The surface that the binder covered on this target, a lysozyme inhibitor LprI family protein from Paraburkholderia, was made up of helices and an adjoining loop near the end of the chain. It combined exposed hydrophobic side chains with charged ones. The binder was a miniprotein of 92 residues. All structures and effects described here came from computation, and none was measured in an experiment.

Target sequence: TPASLRSERPASRETAVHLHAKRVSSFHELRMQDVVDEKSAKSPSCKARLEKKIAAWKKRRDASCKKSAEAENGGGSIVPMEIAACQAAETDRMAKIVGASQRCN

Starting binder sequence: MSEEVKKILSEIKNIVEDILMELPSVDAKAEVKDGKLRAVFSLAKDANGNPYKLDPPVLEPGKPIIVESPLTPEALEEAAKKIKEVFKKLKQ

In silico complex, binder last:
């Protein structure tokens, strides 16, 4: 028989949800970069301009998500998970904007 | 469609895209349909489904700003100016 029956899942469930939210956010960022690369493949100069805009947007996203999460929760242990969820949602929105863009031809 | 009209439409689409990239609190759409440009600016909703609030309240819930234009160079230049003015007010 397998030697590792573990009945202690509840104590780590919040950690598992937090890690899942961070993985979802990272997945969306990688997907967004793929979209940026695809939309700018024909023009290195347009790629540079788009990436500069995306870098500026990332700073605004992170600041906005931190401010919103802290305002709602008062800085408790849930704040990092809410920040990650906010970042994932905003990154998905940006990927759709870039995916619809005709800026680089 | 003339090259001048295409150039101004491309400028307008770029401005709308910049609004979306810079202002997460704002939804913006621009389309050409039935020989007219229509650009619509409204409040986005946050993760909880609530409309954002702006200060000053350039946009209010349920009250979008709409810019419409026929596809002539002069009208489209005026539409581009109006959209840039909306962007400036929203960036305050």
């Amino acid at each position: 028989t397998p030697a590792s029956l573990r009945s202690e899942r509840p104590a780590s469930r919040e950690t598992a949800v937090h890690l899942h939210a961070k993985r979802v956010s990272s997945f969306h960022e990688l997907r967004m970069q793929d979209v940026v690369d695809e939309k700018s493949a024909k023009s290195p100069s347009c790629k540079a301009r788009l990436e500069k805009k995306i870098a500026a947007w990332k700073k605004r996203r992170d600041a906005s998500c931190k401010k919103s999460a802290e305002a709602e929760n008062g800085g408790g242990s849930i704040v990092p998970m809410e920040i990650a969820a906010c970042q994932a949602a905003e990154t998905d929105r940006m990927a759709k904007i870039v995916g619809a863009s005709q800026r680089c031809n | 469609m003339s090259e001048e009209v295409k150039k101004i439409l491309s400028e307008i689409k770029n401005i709308v895209e910049d609004i979306l990239m810079e202002l997460p609190s704002v939804d913006a759409k621009a389309e050409v349909k039935d020989g007219k440009l229509r650009a619509v600016f409204s409040l986005a909703k946050d993760a909880n489904g609530n409309p954002y609030k702006l200060d000053p309240p350039v946009l209010e819930p349920g009250k979008p700003i709409i810019v419409e234009s026929p596809l002539t160079p002069e009208a489209l230049e005026e539409a581009a100016k109006k959209i840039k003015e909306v962007f400036k007010k929203l960036k305050q």

At the start, the binder met the target through its first helix. Binder residues L20 and M21 lay against the target's I97, with M21 also reaching M94 and K53. Around them, the binder's N14, E17, D18 and E22 faced the target's K53, R60, S101 and R103. Each candidate carried one or two swaps in the binder and was compared with the working design, meaning the best one found up to that point.

The first candidate was E22M, at a helix position where the glutamate rested against the target's R60. It scored below the working design. Methionine still lay against R60 and made a backbone hydrogen bond to it, while the binder's N14 and E17 added contacts with the target's R103. These contacts did not explain the loss, although removing a negative charge beside an arginine may have cost some attraction.

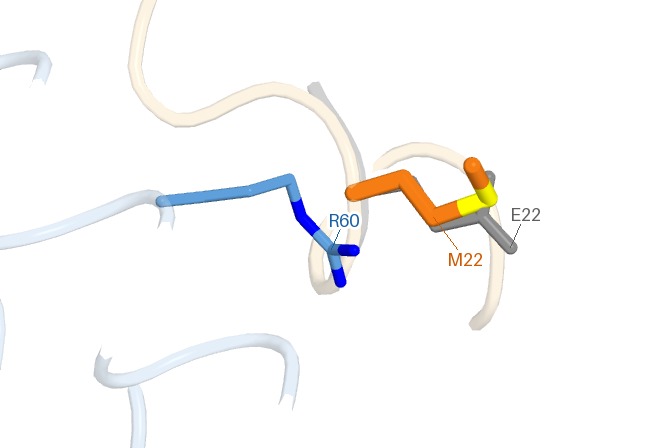
E22M is shown beside the target's R60, with the old side chain in gray, the new one in orange and target residues in blue, as in all the close-ups. Here and below, any dashes link polar atoms that lie close in one sampled model; some don't hold up in repeat predictions, and the text doesn't count them.

D18P replaced an aspartate in the same helix that formed salt bridges with the target's K53 and R103. The predicted effect was strongly negative, and the complex could no longer be modelled with confidence. Proline has no charge to offer those partners and lacks the backbone NH that a helix needs, so both the pairing and the helix could have suffered.

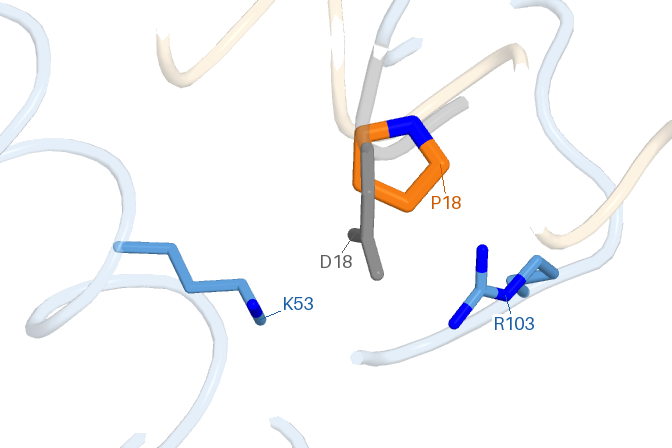
D18P is shown with the target's K53 and R103.

In K13E, the swap fell on a helix lysine that only grazed the target's Q102. Predicted affinity decreased. The glutamate made equally little contact with Q102, so the interface offered no clear explanation. A charge reversal can also alter interactions within the binder itself.

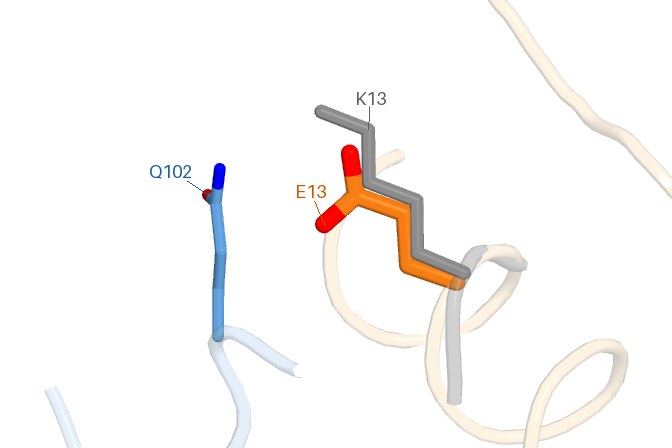
K13E is shown near the target's Q102.

N14D+M21R changed two helix residues together. N14 had leaned on the target's R103 and shared a backbone hydrogen bond with it, while M21 had nestled among K53, M94 and I97, with a backbone hydrogen bond to R60. This candidate scored far below the working design and had no dependable binding pose. Arginine plausibly fitted poorly in a partly hydrophobic site next to a lysine, but N14D could also have contributed.

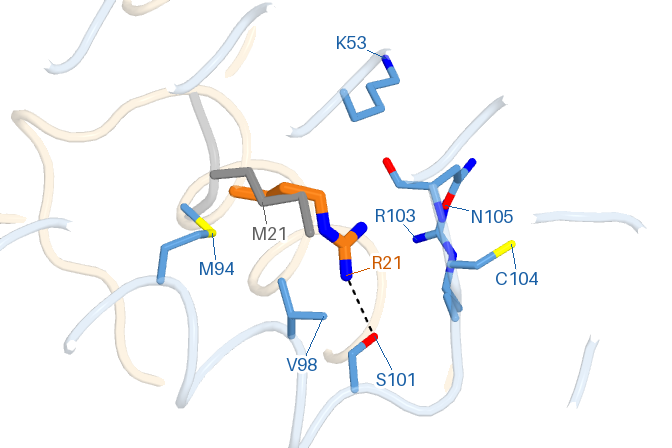
M21R is shown among the target's K53, M94, V98, S101, R103, C104 and N105.

Next came L20E+M21L, which altered both the leucine lying on the target's I97 and the methionine spanning K53, M94 and I97. The pair was predicted to bind much more weakly, and its placement on the target was uncertain. Glutamate made position 20 less hydrophobic, and branched leucine may not have matched the reach of a flexible methionine. The two effects could not be separated here.

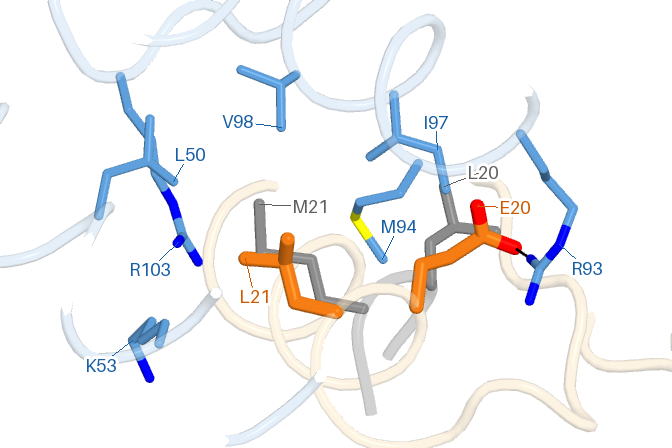
L20E+M21L is shown with the target's L50, K53, R93, M94, I97, V98 and R103.

D18Q returned to the aspartate that bridged the target's K53 and R103. Predicted affinity fell sharply, with no reliable model of the complex. Glutamine sits comfortably in helices and can form hydrogen bonds, but it is neutral. Taken with D18P, this suggested that the negative charge mattered in its own right, although glutamine's extra length may also have counted.

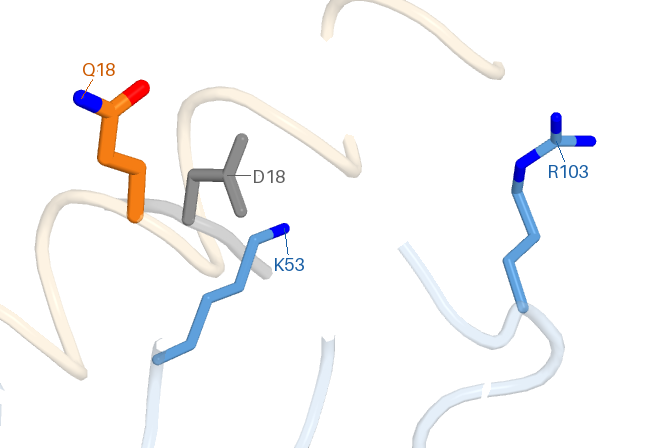
D18Q is shown with the target's K53 and R103.

L20Y put an aromatic ring in place of the leucine that touched the target's I97. The candidate scored far lower than the working design, and the prediction did not settle on a trustworthy arrangement. A large, rigid side chain may have been hard to accommodate where the binder's helix lay close to the target.

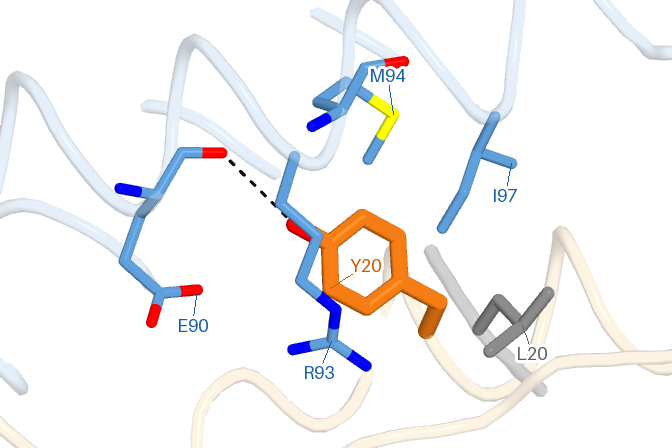
L20Y is shown with the target's E90, R93, M94 and I97.

A47R lay in a binder loop, where the alanine had no consistent contact with the target. This candidate was predicted to bind more tightly. The arginine formed a salt bridge with the target's E82, so the gain probably came from a long, positive side chain reaching an acidic residue that alanine could not. It did so without replacing any contact residue in the first helix. A47R joined the working design and was present in the candidates that followed.

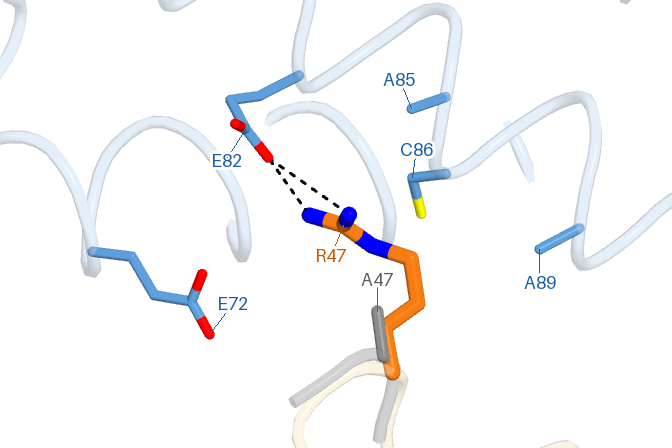
A47R is shown with the target's E72, E82, A85, C86 and A89.

E17R+M21K placed two basic residues in the first helix. E17 had hydrogen-bonded to the target's S101 and lain against R103 in a salt bridge, and M21 had occupied the site formed by K53, M94 and I97. The predicted effect was large and negative, leaving no credible pose. Both swaps brought positive charge toward an already basic area, so repulsion was a likely cause, though neither could be blamed individually.

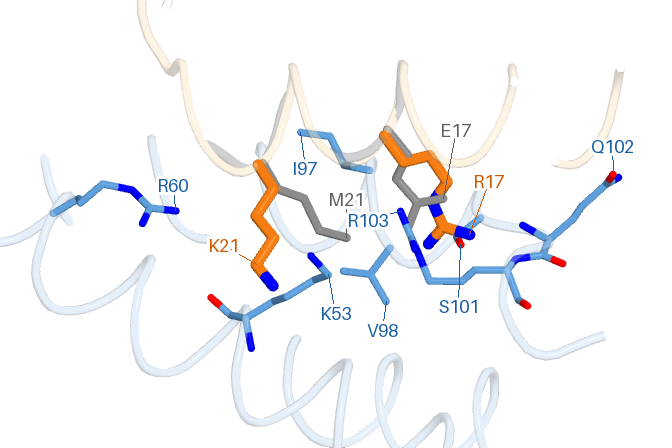
E17R+M21K is laid onto the earlier design's pose, with the target's K53, R60, I97, V98, S101, Q102 and R103.

With E17L+L20V, the glutamate engaging the target's S101 and R103 became a leucine, and the leucine on I97 became a valine. Predicted affinity dropped steeply, and the binder could not be placed with any certainty. Leucine cannot reproduce a carboxylate's hydrogen bond or salt bridge, and valine is shorter than leucine and less suited to a helix. Either change could have been responsible.

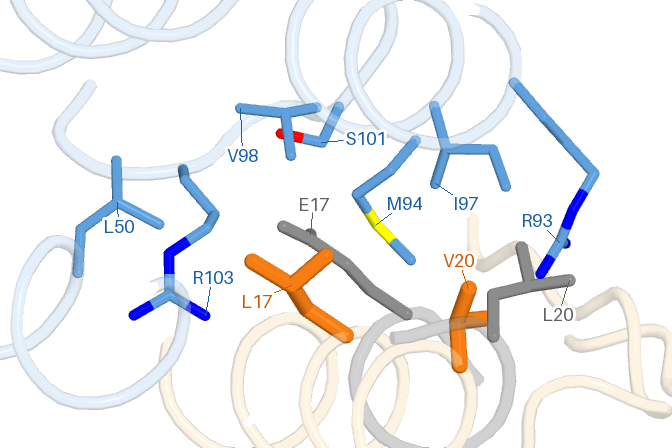
E17L+L20V is shown with the target's L50, R93, M94, I97, V98, S101 and R103.

L20E was then tried alone, again replacing the leucine against the target's I97. It scored far below the working design. Glutamate still touched I97, and new contacts appeared elsewhere: the binder's P24 made a backbone hydrogen bond to the target's R93, D27 formed a salt bridge with R93, and R47 settled against A85. More contacts did not mean a better prediction. One possible reason was that E20 brought a charge to a hydrophobic contact without gaining a salt bridge of its own.

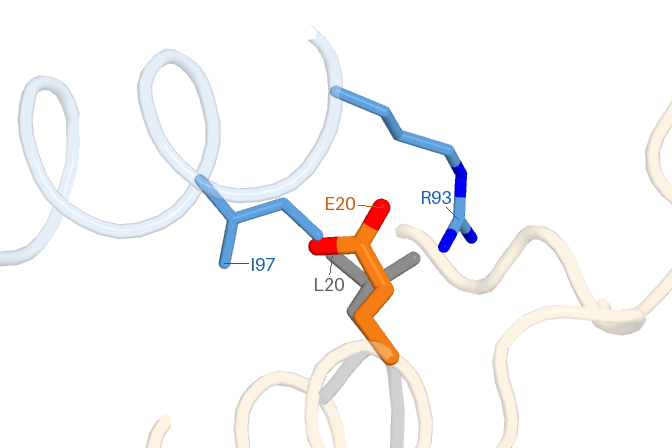
L20E is shown with the target's R93 and I97.

E22K+N48K introduced lysines at the helix glutamate resting on the target's R60 and at a loop asparagine with no lasting target contact. Much weaker binding was predicted, and no convincing pose emerged. A lysine near R60 could have been repelled, which would agree with the decline seen when E22M removed the negative charge. The share due to N48K remained unknown.

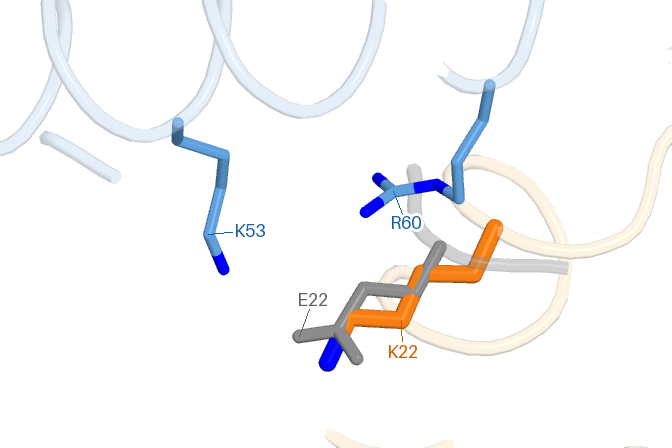
E22K is shown with the target's K53 and R60.

P24L altered a loop proline just past the first helix that only brushed the target's E90 and R93. The candidate scored about level with the working design. Leucine lay against the target's W57, R60, R61 and E90, and the binder's N14, E22 and D27 gained polar contacts with R103, R60 and R93, respectively. The added packing may have been offset by losing proline's rigidity, but the contacts alone did not account for the tie. The swap was not kept.

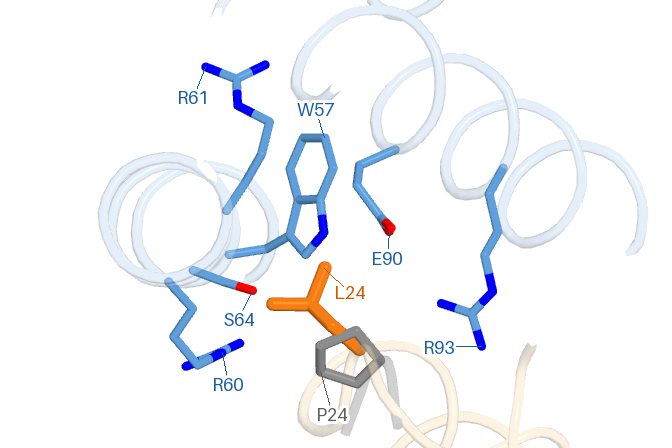
P24L is shown with the target's W57, R60, R61, S64, E90 and R93.

N14Q lengthened the helix asparagine that leaned on the target's R103 and shared a backbone hydrogen bond with it. The predicted effect was negative. Glutamine preserved both interactions, leaving no obvious cause, though a longer side chain can lose more freedom on binding without gaining anything in return.

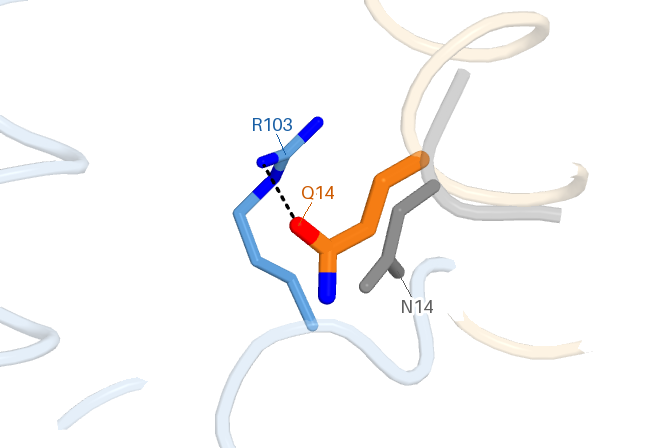
N14Q is shown with the target's R103.

E17Q exchanged an acid for an amide at the position that hydrogen-bonded to the target's S101 and paired with R103. This candidate was predicted to bind far more weakly, and the model of the complex became unreliable. Because glutamine is nearly the same size and shape as glutamate, the result pointed to the charge, and thus the salt bridge with R103, as the important feature.

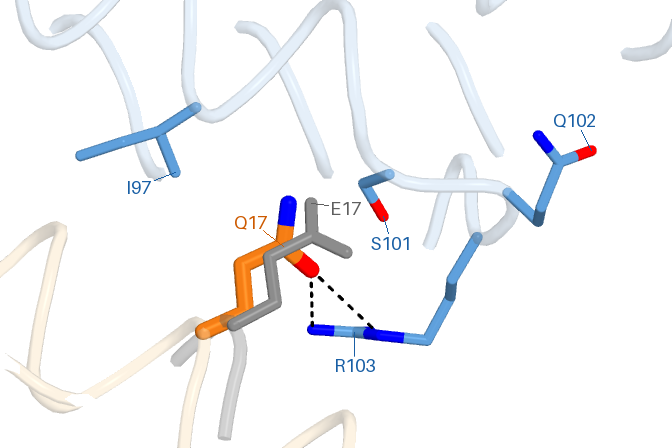
E17Q is shown with the target's I97, S101, Q102 and R103.

E17D+N48R shortened that same partner of the target's S101 and R103 and placed an arginine at the loop asparagine that had no regular contact. Predicted affinity decreased greatly. D17 kept the hydrogen bond to S101 but lost its contacts with R103, and the binder's M21 lost its backbone hydrogen bond to R60. Meanwhile, R48 formed salt bridges with the target's E72 and E82, and R47 touched A85. Aspartate was probably too short to reach R103, a loss that the new loop contacts did not make up for, although a cost from N48R could not be excluded.

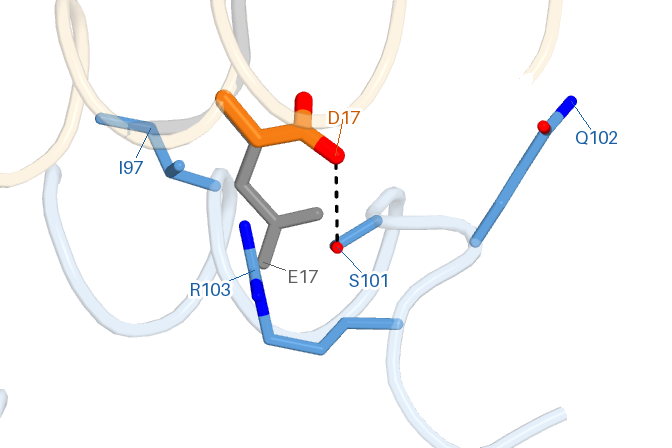
E17D is shown with the target's I97, S101, Q102 and R103.

L20E+Y52K combined a swap of the leucine on the target's I97 with one at a loop tyrosine that scarcely reached E90. The pair scored above the working design and replaced it. E20 still lay on I97 but now made a salt bridge and a backbone hydrogen bond with the target's R93. K52 formed a salt bridge with E90, despite sitting close to the like-charged R93. The contacts of the binder's D27 with R93 and R47 with A85 appeared as well, as they had with L20E alone.

Since L20E alone had scored far lower on the same background, adding Y52K made the difference between those two candidates. Perhaps the lysine's hold on E90 helped position E20 and R93 to pair. Y52K was never tried alone, so it remained unknown whether E20 helped or was merely tolerated.

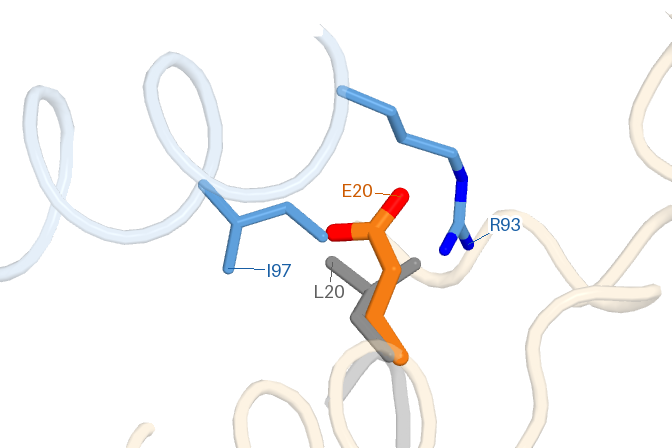
L20E, from L20E+Y52K, is shown with the target's R93 and I97.

The best design overall was L20E+A47R+Y52K. It scored far above the starting binder, and its interface was modelled with confidence.

Final binder sequence: MSEEVKKILSEIKNIVEDIEMELPSVDAKAEVKDGKLRAVFSLAKDRNGNPKKLDPPVLEPGKPIIVESPLTPEALEEAAKKIKEVFKKLKQ

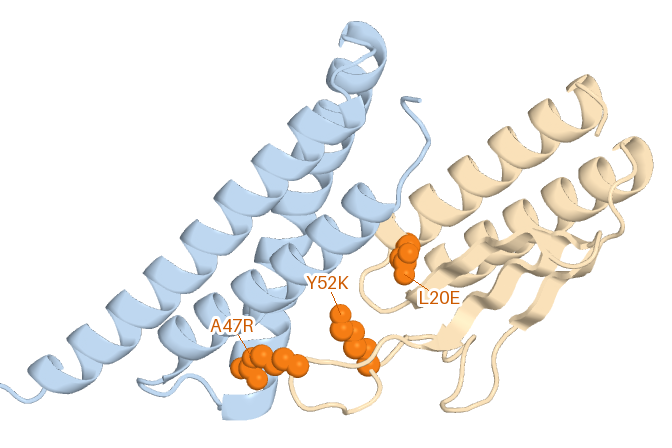
The whole final complex is shown with the target in pale blue, the binder in pale orange and the side chains that differ from the start as orange spheres.

The predictions favored a binder whose first helix presented acids to the target's basic residues: a full-length glutamate at 17 for S101 and R103, and an aspartate at 18 for K53 and R103. They also favored keeping asparagine at 14 against R103, glutamate at 22 beside R60, and lysine at 13. Methionine at 21, against K53 and M94, was best retained, though it was only ever replaced alongside another swap. Position 20 suited leucine on I97, or glutamate paired with R93 when K52 was also present.

In the binder's loops, the predictions favored long basic side chains facing the target's acids, with arginine at 47 for E82 and, together with E20, lysine at 52 for E90. They argued against neutralizing the acids at 17 and 18, putting proline in the helix or tyrosine at 20, and using L20E alone. Combinations that shortened E17 or aimed positive charges at the target's K53, R60 and R103 were also disfavored. Extra contacts were not enough by themselves, and the predicted gains came when new charge pairs were added while the helix kept its original salt bridges.